# Nanobody mutations against a Digenea lipoyl-binding domain-containing protein

The target is a lipoyl-binding domain-containing protein from Digenea, possibly a single domain of it.

Target sequence: MEPNKVTDTGSVCVAPMAGLLRSVSVKVGDHVTDGQELCVLEAMKMHKSLHAAKAGVVKNVNCKTGDSVGEGDALIELE

Starting nanobody, numbered sequentially along its chain: EVQLVESGGGVVQPGGSLRLSCVASRIIDHDSIMAWYRQTPGNQRDWLATILASGYAVYADSVKGRFTVSRDNAKNTVYLQMNSLRPEDTALYYCRDQRNNYWGQGTLVTVSS

All structures and binding effects here are computed rather than measured, so they may be mistaken.

## 1. Ile33Thr

What does Ile33Thr, in the nanobody's CDR1, do to binding?

Prediction: Affinity decreases. Ile33 packs against target Ala74, whereas the threonine variant cannot be placed on the target with confidence. A smaller, more polar side chain probably covers the alanine's methyl group less well. The starting sequence remains the working design.

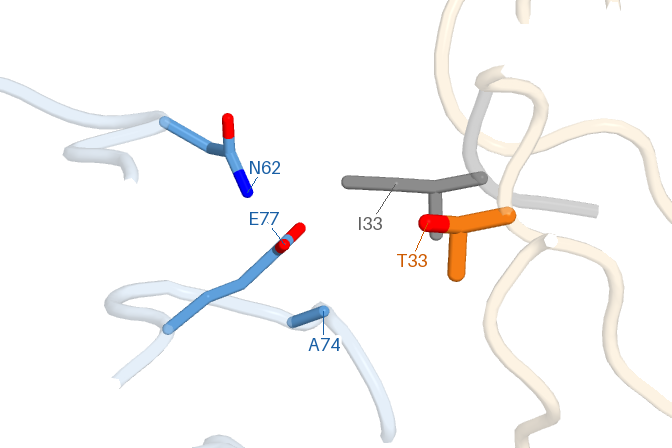
Ile33Thr near target Asn62, Ala74 and Glu77, with the old side chain gray, the new one orange and target residues blue. Here and below, any dashes link polar atoms that lie close in one sampled model; a bond that most other predictions lack is treated as absent in the text.

## 2. Val58Ala

How does the nanobody respond to Val58Ala in CDR2?

Prediction: It binds more tightly. Val58 touches target Val12 and Val14, while alanine reaches only Val14. The pose shifts: binder Ser54 gains a hydrogen bond to target Glu77, and binder Tyr56 leaves target Asp8, Gly10 and Val12. The smaller side chain may let the loop settle more comfortably. This variant becomes the working design.

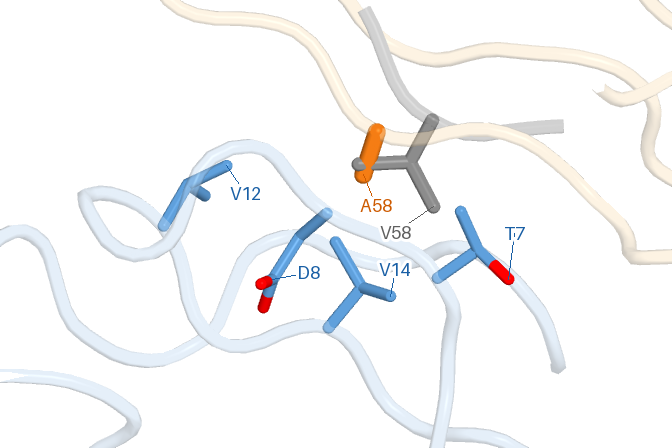
Val58Ala with target Thr7, Asp8, Val12 and Val14.

## 3. Ala57Pro

What follows from Ala57Pro, one position earlier in CDR2?

Prediction: The mutation diminishes binding. Ala57 grazes target Asp8, Thr9 and Val12, but proline makes no lasting contact. Binder Ser54 also loses its bond to target Glu77, and binder Ala58 its packing on target Val14. Proline restricts the backbone and lacks an amide hydrogen, which may unsettle its neighbours. Ala57 stays.

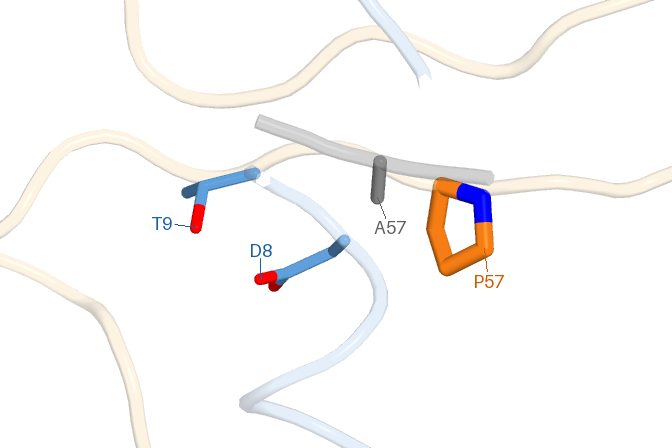
Ala57Pro beside target Asp8 and Thr9.

## 4. Ala57Phe and Arg96His

What happens when Ala57Phe in CDR2 is paired with Arg96His in CDR3?

Prediction: Affinity decreases sharply, and no reliable pose emerges. Phenylalanine puts a large ring where alanine only brushes the target. Histidine is shorter than arginine and mostly uncharged, so it is unlikely to preserve Arg96's salt bridge with target Asp73. Either change could be responsible, and neither is kept.

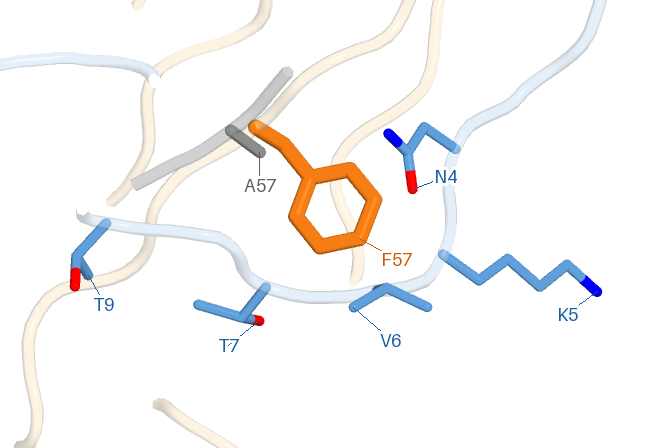
Ala57Phe with target Asn4, Lys5, Val6, Thr7 and Thr9.

## 5. Tyr56Val

How does Tyr56Val in CDR2 affect the interaction?

Prediction: It boosts binding. In the working design, Tyr56 lies against target Ser11 and Glu77. Valine keeps the Ser11 contact and exchanges Glu77 for Val12. A compact hydrocarbon side chain plausibly suits that hydrophobic strand residue better than a long ring suits the acidic one. Val56 joins Ala58 in the working design.

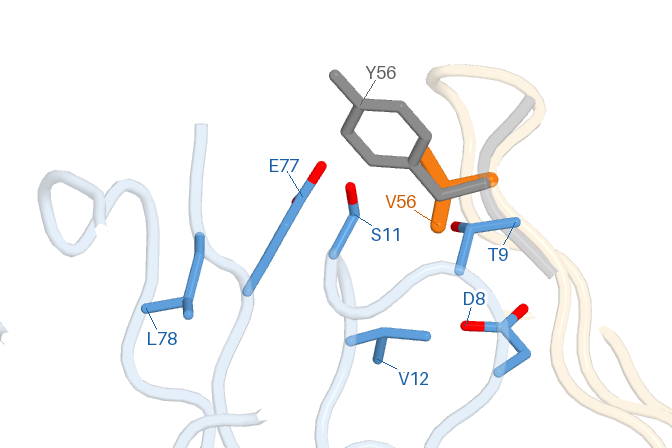
Tyr56Val among target Asp8, Thr9, Ser11, Val12, Glu77 and Leu78.

## 6. Ala57Arg

What is the effect of Ala57Arg in CDR2?

Prediction: The variant binds much more weakly. Alanine lightly touches target Asp8 and Val12, and with arginine the model finds no trustworthy binding mode. A positive charge near Asp8 might look attractive, but the long side chain may be hard to accommodate here. The working design is unchanged.

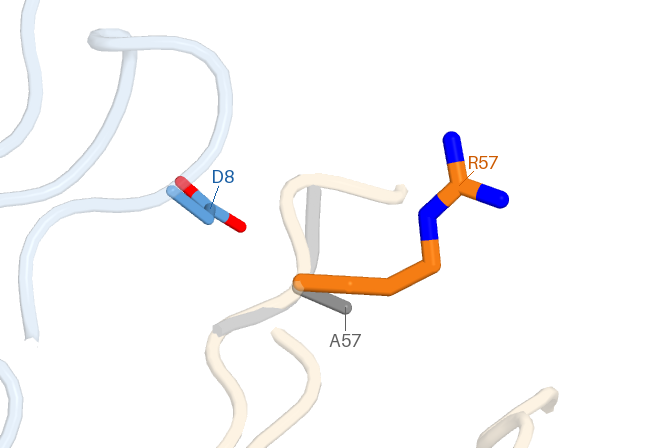
Ala57Arg near target Asp8, with the variant laid onto the earlier design's pose.

## 7. Thr50Leu

Does Thr50Leu in CDR2 alter binding?

Prediction: Affinity stays about the same. Threonine hydrogen-bonds to the backbone of target Gly72, while leucine instead packs against target Val14 and Ala74.

Elsewhere, binder Trp47 gains a backbone hydrogen bond with target Glu71 and binder Gln98 packs on Ala74, but binder Asp46 comes close to the like-charged Glu71. Binder Ile33, Ser54 and Val56 lose their contacts with target Asn62, Glu77 and Val12, respectively. Gains and losses appear to cancel, and Thr50 is retained.

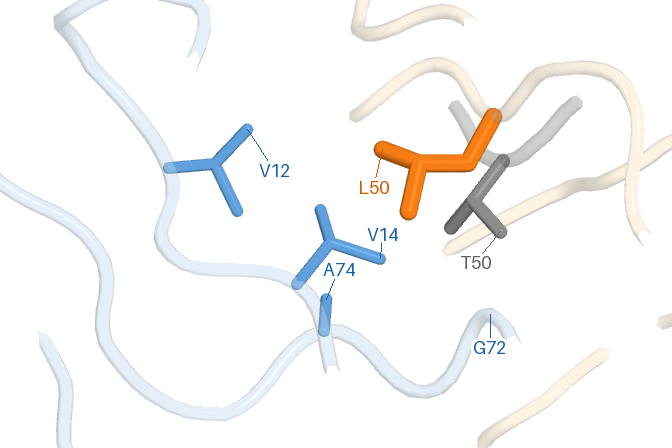
Thr50Leu with target Val12, Val14, Gly72 and Ala74.

## 8. Ser54Phe

How does the design fare with Ser54Phe in CDR2?

Prediction: Binding is greatly diminished. Serine donates a hydrogen bond to target Glu77, whereas phenylalanine only skims target Lys59. Binder Ile33 also slips off target Asn62. Thr50Leu loses both of those contacts without a net penalty, so the difference may be that this bulky ring offers little in return among charged residues. Ser54 remains.

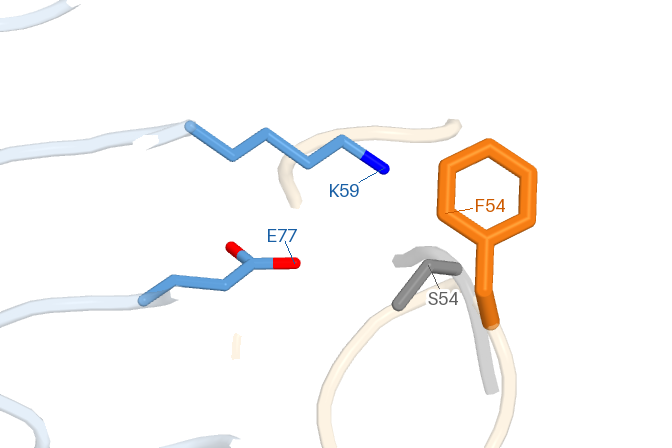
Ser54Phe next to target Lys59 and Glu77.

## 9. Leu52Asp

What does Leu52Asp change in CDR2?

Prediction: Affinity falls steeply. Leucine rests on target Val12 and Glu77, and the aspartate variant has no dependable pose. Aspartate would remove hydrophobic cover from Val12 and bring a negative charge up to Glu77, both likely to be costly. The mutation is dropped.

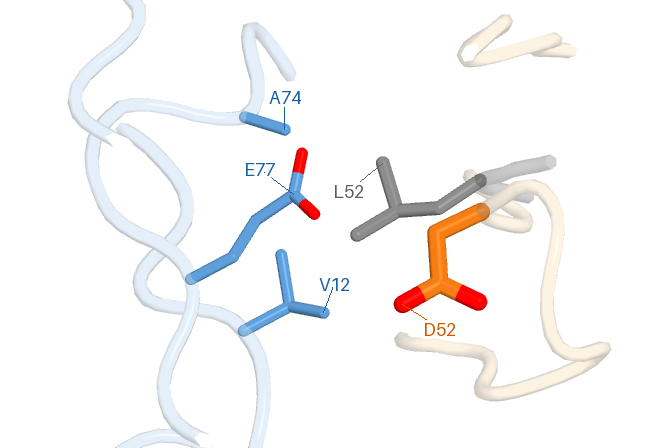
Leu52Asp with target Val12, Ala74 and Glu77.

## 10. Arg96Met

What comes of Arg96Met in CDR3?

Prediction: The nanobody binds more weakly. Arginine forms a salt bridge with target Asp73, which methionine scarcely touches. Methionine is also long and flexible but carries no charge, suggesting that the charge pairing is what matters here. The working design keeps Arg96.

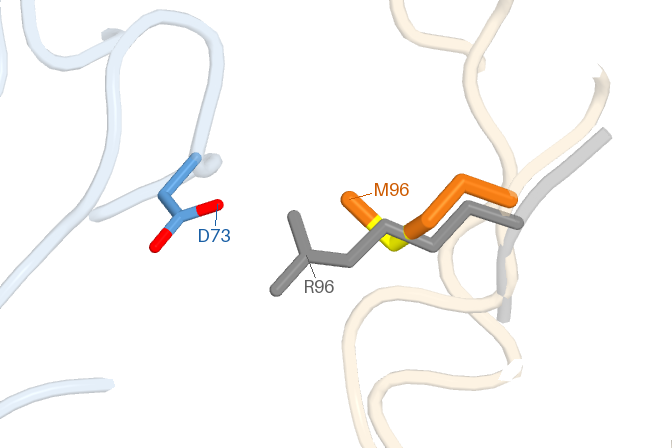
Arg96Met beside target Asp73.

## 11. Leu52Val and Ala57Val

What do Leu52Val and Ala57Val, both in CDR2, do together?

Prediction: Affinity increases. Val52 preserves leucine's packing on target Val12 and Glu77. Where Ala57 only grazes target Asp8 and Val12, Val57 packs against target Thr7 and forms a backbone-to-backbone hydrogen bond with it. Valine favors an extended backbone, which may help this pairing.

The gain comes despite binder Ser54, Val56 and Ala58 losing contact with target Glu77, Ser11 and Val14, respectively. Neither mutation is tested alone, so the credit belongs to the pair. Both enter the working design.

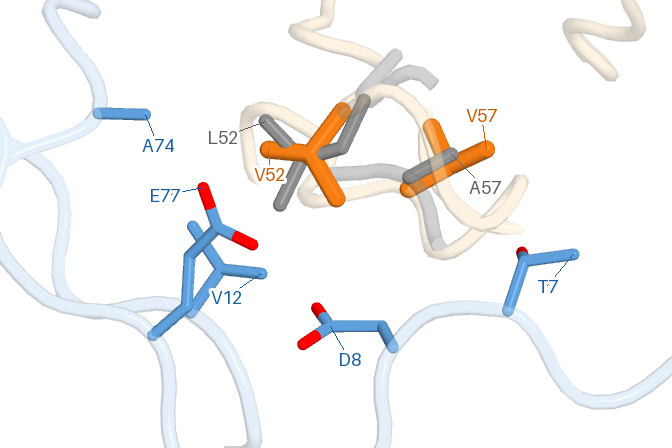
Leu52Val and Ala57Val with target Thr7, Asp8, Val12, Ala74 and Glu77.

## 12. Thr50Val and Arg96Lys

How does combining Thr50Val in CDR2 with Arg96Lys in CDR3 play out?

Prediction: The pair strongly diminishes binding. Lysine maintains the salt bridge to target Asp73, but the pose moves. Valine, shaped like threonine but lacking its hydroxyl, loses the hydrogen bond to target Gly72 and makes only faint contact with target Val14, Gly72 and Ala74. That uncompensated loss is a plausible cause, though lysine may contribute. Neither mutation is adopted.

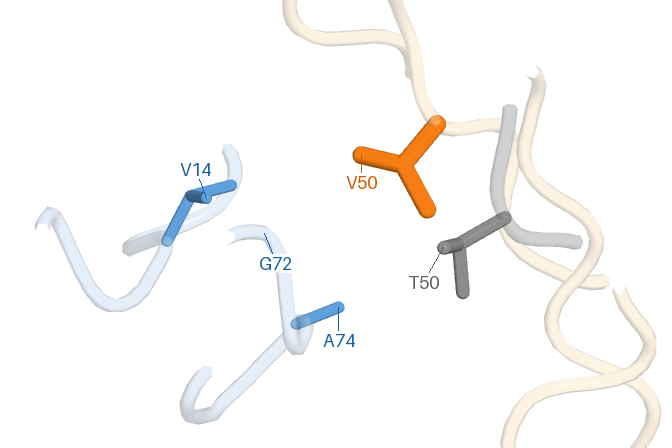
Thr50Val with target Val14, Gly72 and Ala74.

## 13. Val52Lys

What results from Val52Lys in CDR2?

Prediction: Affinity decreases substantially. Valine packs on target Val12 and Glu77, while lysine leaves the binding mode uncertain. Although lysine could in principle pair with Glu77, both charges tried at this position fare poorly, which points to a need for nonpolar packing against Val12. Val52 stays.

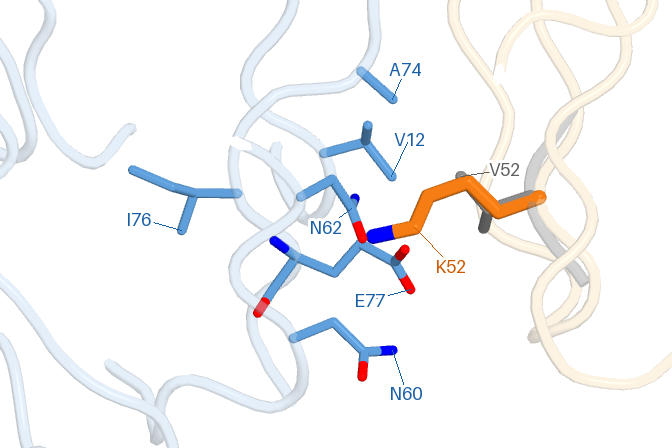
Val52Lys laid onto the earlier design's pose, with target Val12, Asn60, Asn62, Ala74, Ile76 and Glu77.

## 14. Thr50Tyr and Tyr59Phe

What is the joint effect of Thr50Tyr and Tyr59Phe in CDR2?

Prediction: The variant binds far more weakly, with no convincing pose. Tyrosine at 50 puts a large ring in place of the small side chain bonded to target Gly72. Phenylalanine at 59 removes a hydroxyl from a residue that only brushes target Thr7 and Asp8. Crowding at 50 seems the likelier cause, but the two effects cannot be separated. Both are discarded.

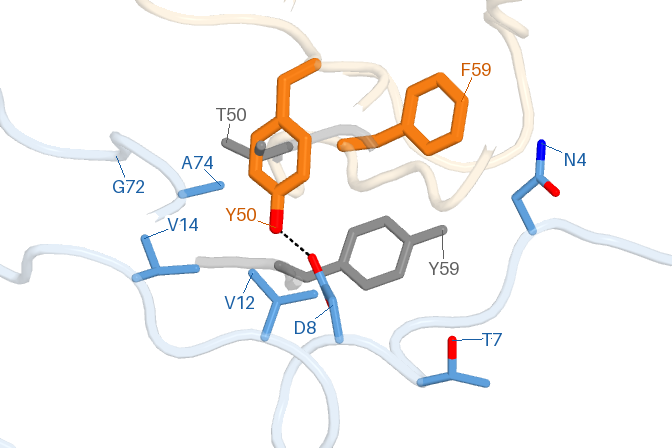
Thr50Tyr and Tyr59Phe with target Asn4, Thr7, Asp8, Val12, Val14, Gly72 and Ala74.

## 15. Thr50Ala and Val56Leu

How do Thr50Ala and Val56Leu in CDR2 affect affinity?

Prediction: It drops markedly. Ala50 gives up the hydrogen bond to target Gly72 and holds no stable contact. Leu56 keeps valine's packing on target Val12 and adds Ser11, while binder Asp46 approaches the like-charged target Glu71. Losing the bond without new packing at 50 may explain the result, although Leu56 could share the blame. The working design stands.

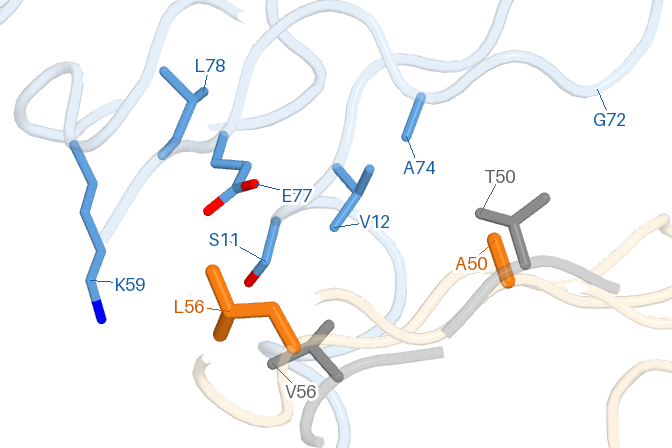
Val56Leu and Thr50Ala with target Ser11, Val12, Lys59, Gly72, Ala74, Glu77 and Leu78.

## 16. Gln98Met

What does Gln98Met in CDR3 mean for binding?

Prediction: Binding is much diminished. Glutamine packs on target Asp73 and hydrogen-bonds to the backbone of target Ala74. Methionine is similar in size but lacks the amide, and this variant cannot be positioned reliably. The polar bond probably helps anchor CDR3, and Gln98 is kept.

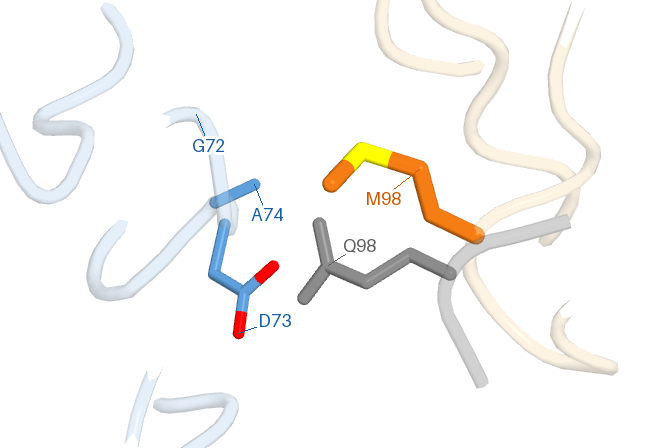
Gln98Met with target Gly72, Asp73 and Ala74.

## 17. Arg96Tyr

How does the nanobody take to Arg96Tyr in CDR3?

Prediction: It binds more weakly. The salt bridge with target Asp73 gives way to a glancing contact. Binder Val56 gains packing on target Gly10 and Ser11, and binder Ala58 on target Val14, but these apparently do not make up for the missing charge. Arg96 remains.

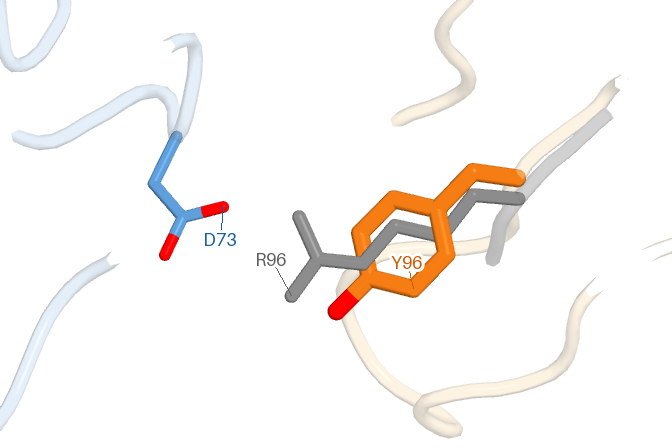
Arg96Tyr beside target Asp73.

## What the target wants from a binder

The best design overall is variant 11, carrying Leu52Val, Tyr56Val, Ala57Val and Val58Ala. It is predicted to bind much more tightly than the starting nanobody, and its interface is modelled with confidence.

Final sequence: EVQLVESGGGVVQPGGSLRLSCVASRIIDHDSIMAWYRQTPGNQRDWLATIVASGVVAYADSVKGRFTVSRDNAKNTVYLQMNSLRPEDTALYYCRDQRNNYWGQGTLVTVSS

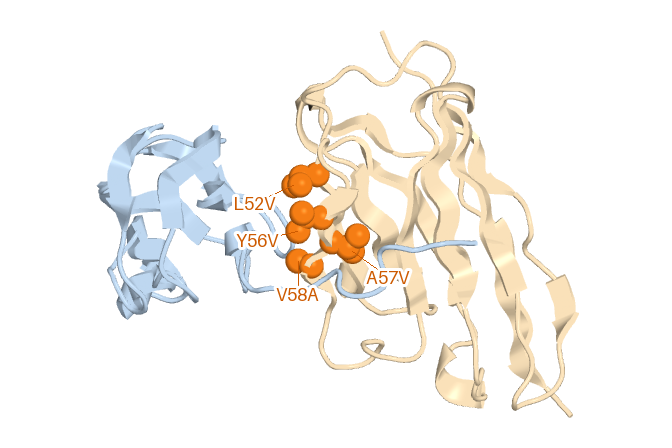
The final complex, with the target pale blue, the binder pale orange and side chains that differ from the start as orange spheres.

The predictions favor compact, nonpolar side chains in CDR2. Binder Val52 and Val56 cover target Val12, Val57 pairs with the backbone of target Thr7, and alanine is preferred to valine at 58. Binder Ile33 adds packing on target Asn62 and Ala74.

At the target loop from Glu71 to Ala74, the predictions favor specific polar partners: Arg96 for the charge of Asp73, Gln98 for the backbone of Ala74, and Thr50 for the backbone of Gly72. Leucine is a roughly equal alternative at 50, apparently because packing replaces the bond. In the framework, binder Tyr37 hydrogen-bonds to the backbone of target Glu71 and binder Trp47 packs on target Val14, Glu71 and Gly72, though neither position is varied.

The predictions argue against either charge at binder position 52, proline or arginine at 57, phenylalanine at 54, threonine at 33, methionine at 98 and uncharged residues at 96. Phenylalanine at 57 and alanine, valine or tyrosine at 50 are also suspect, but each is seen only alongside a second mutation.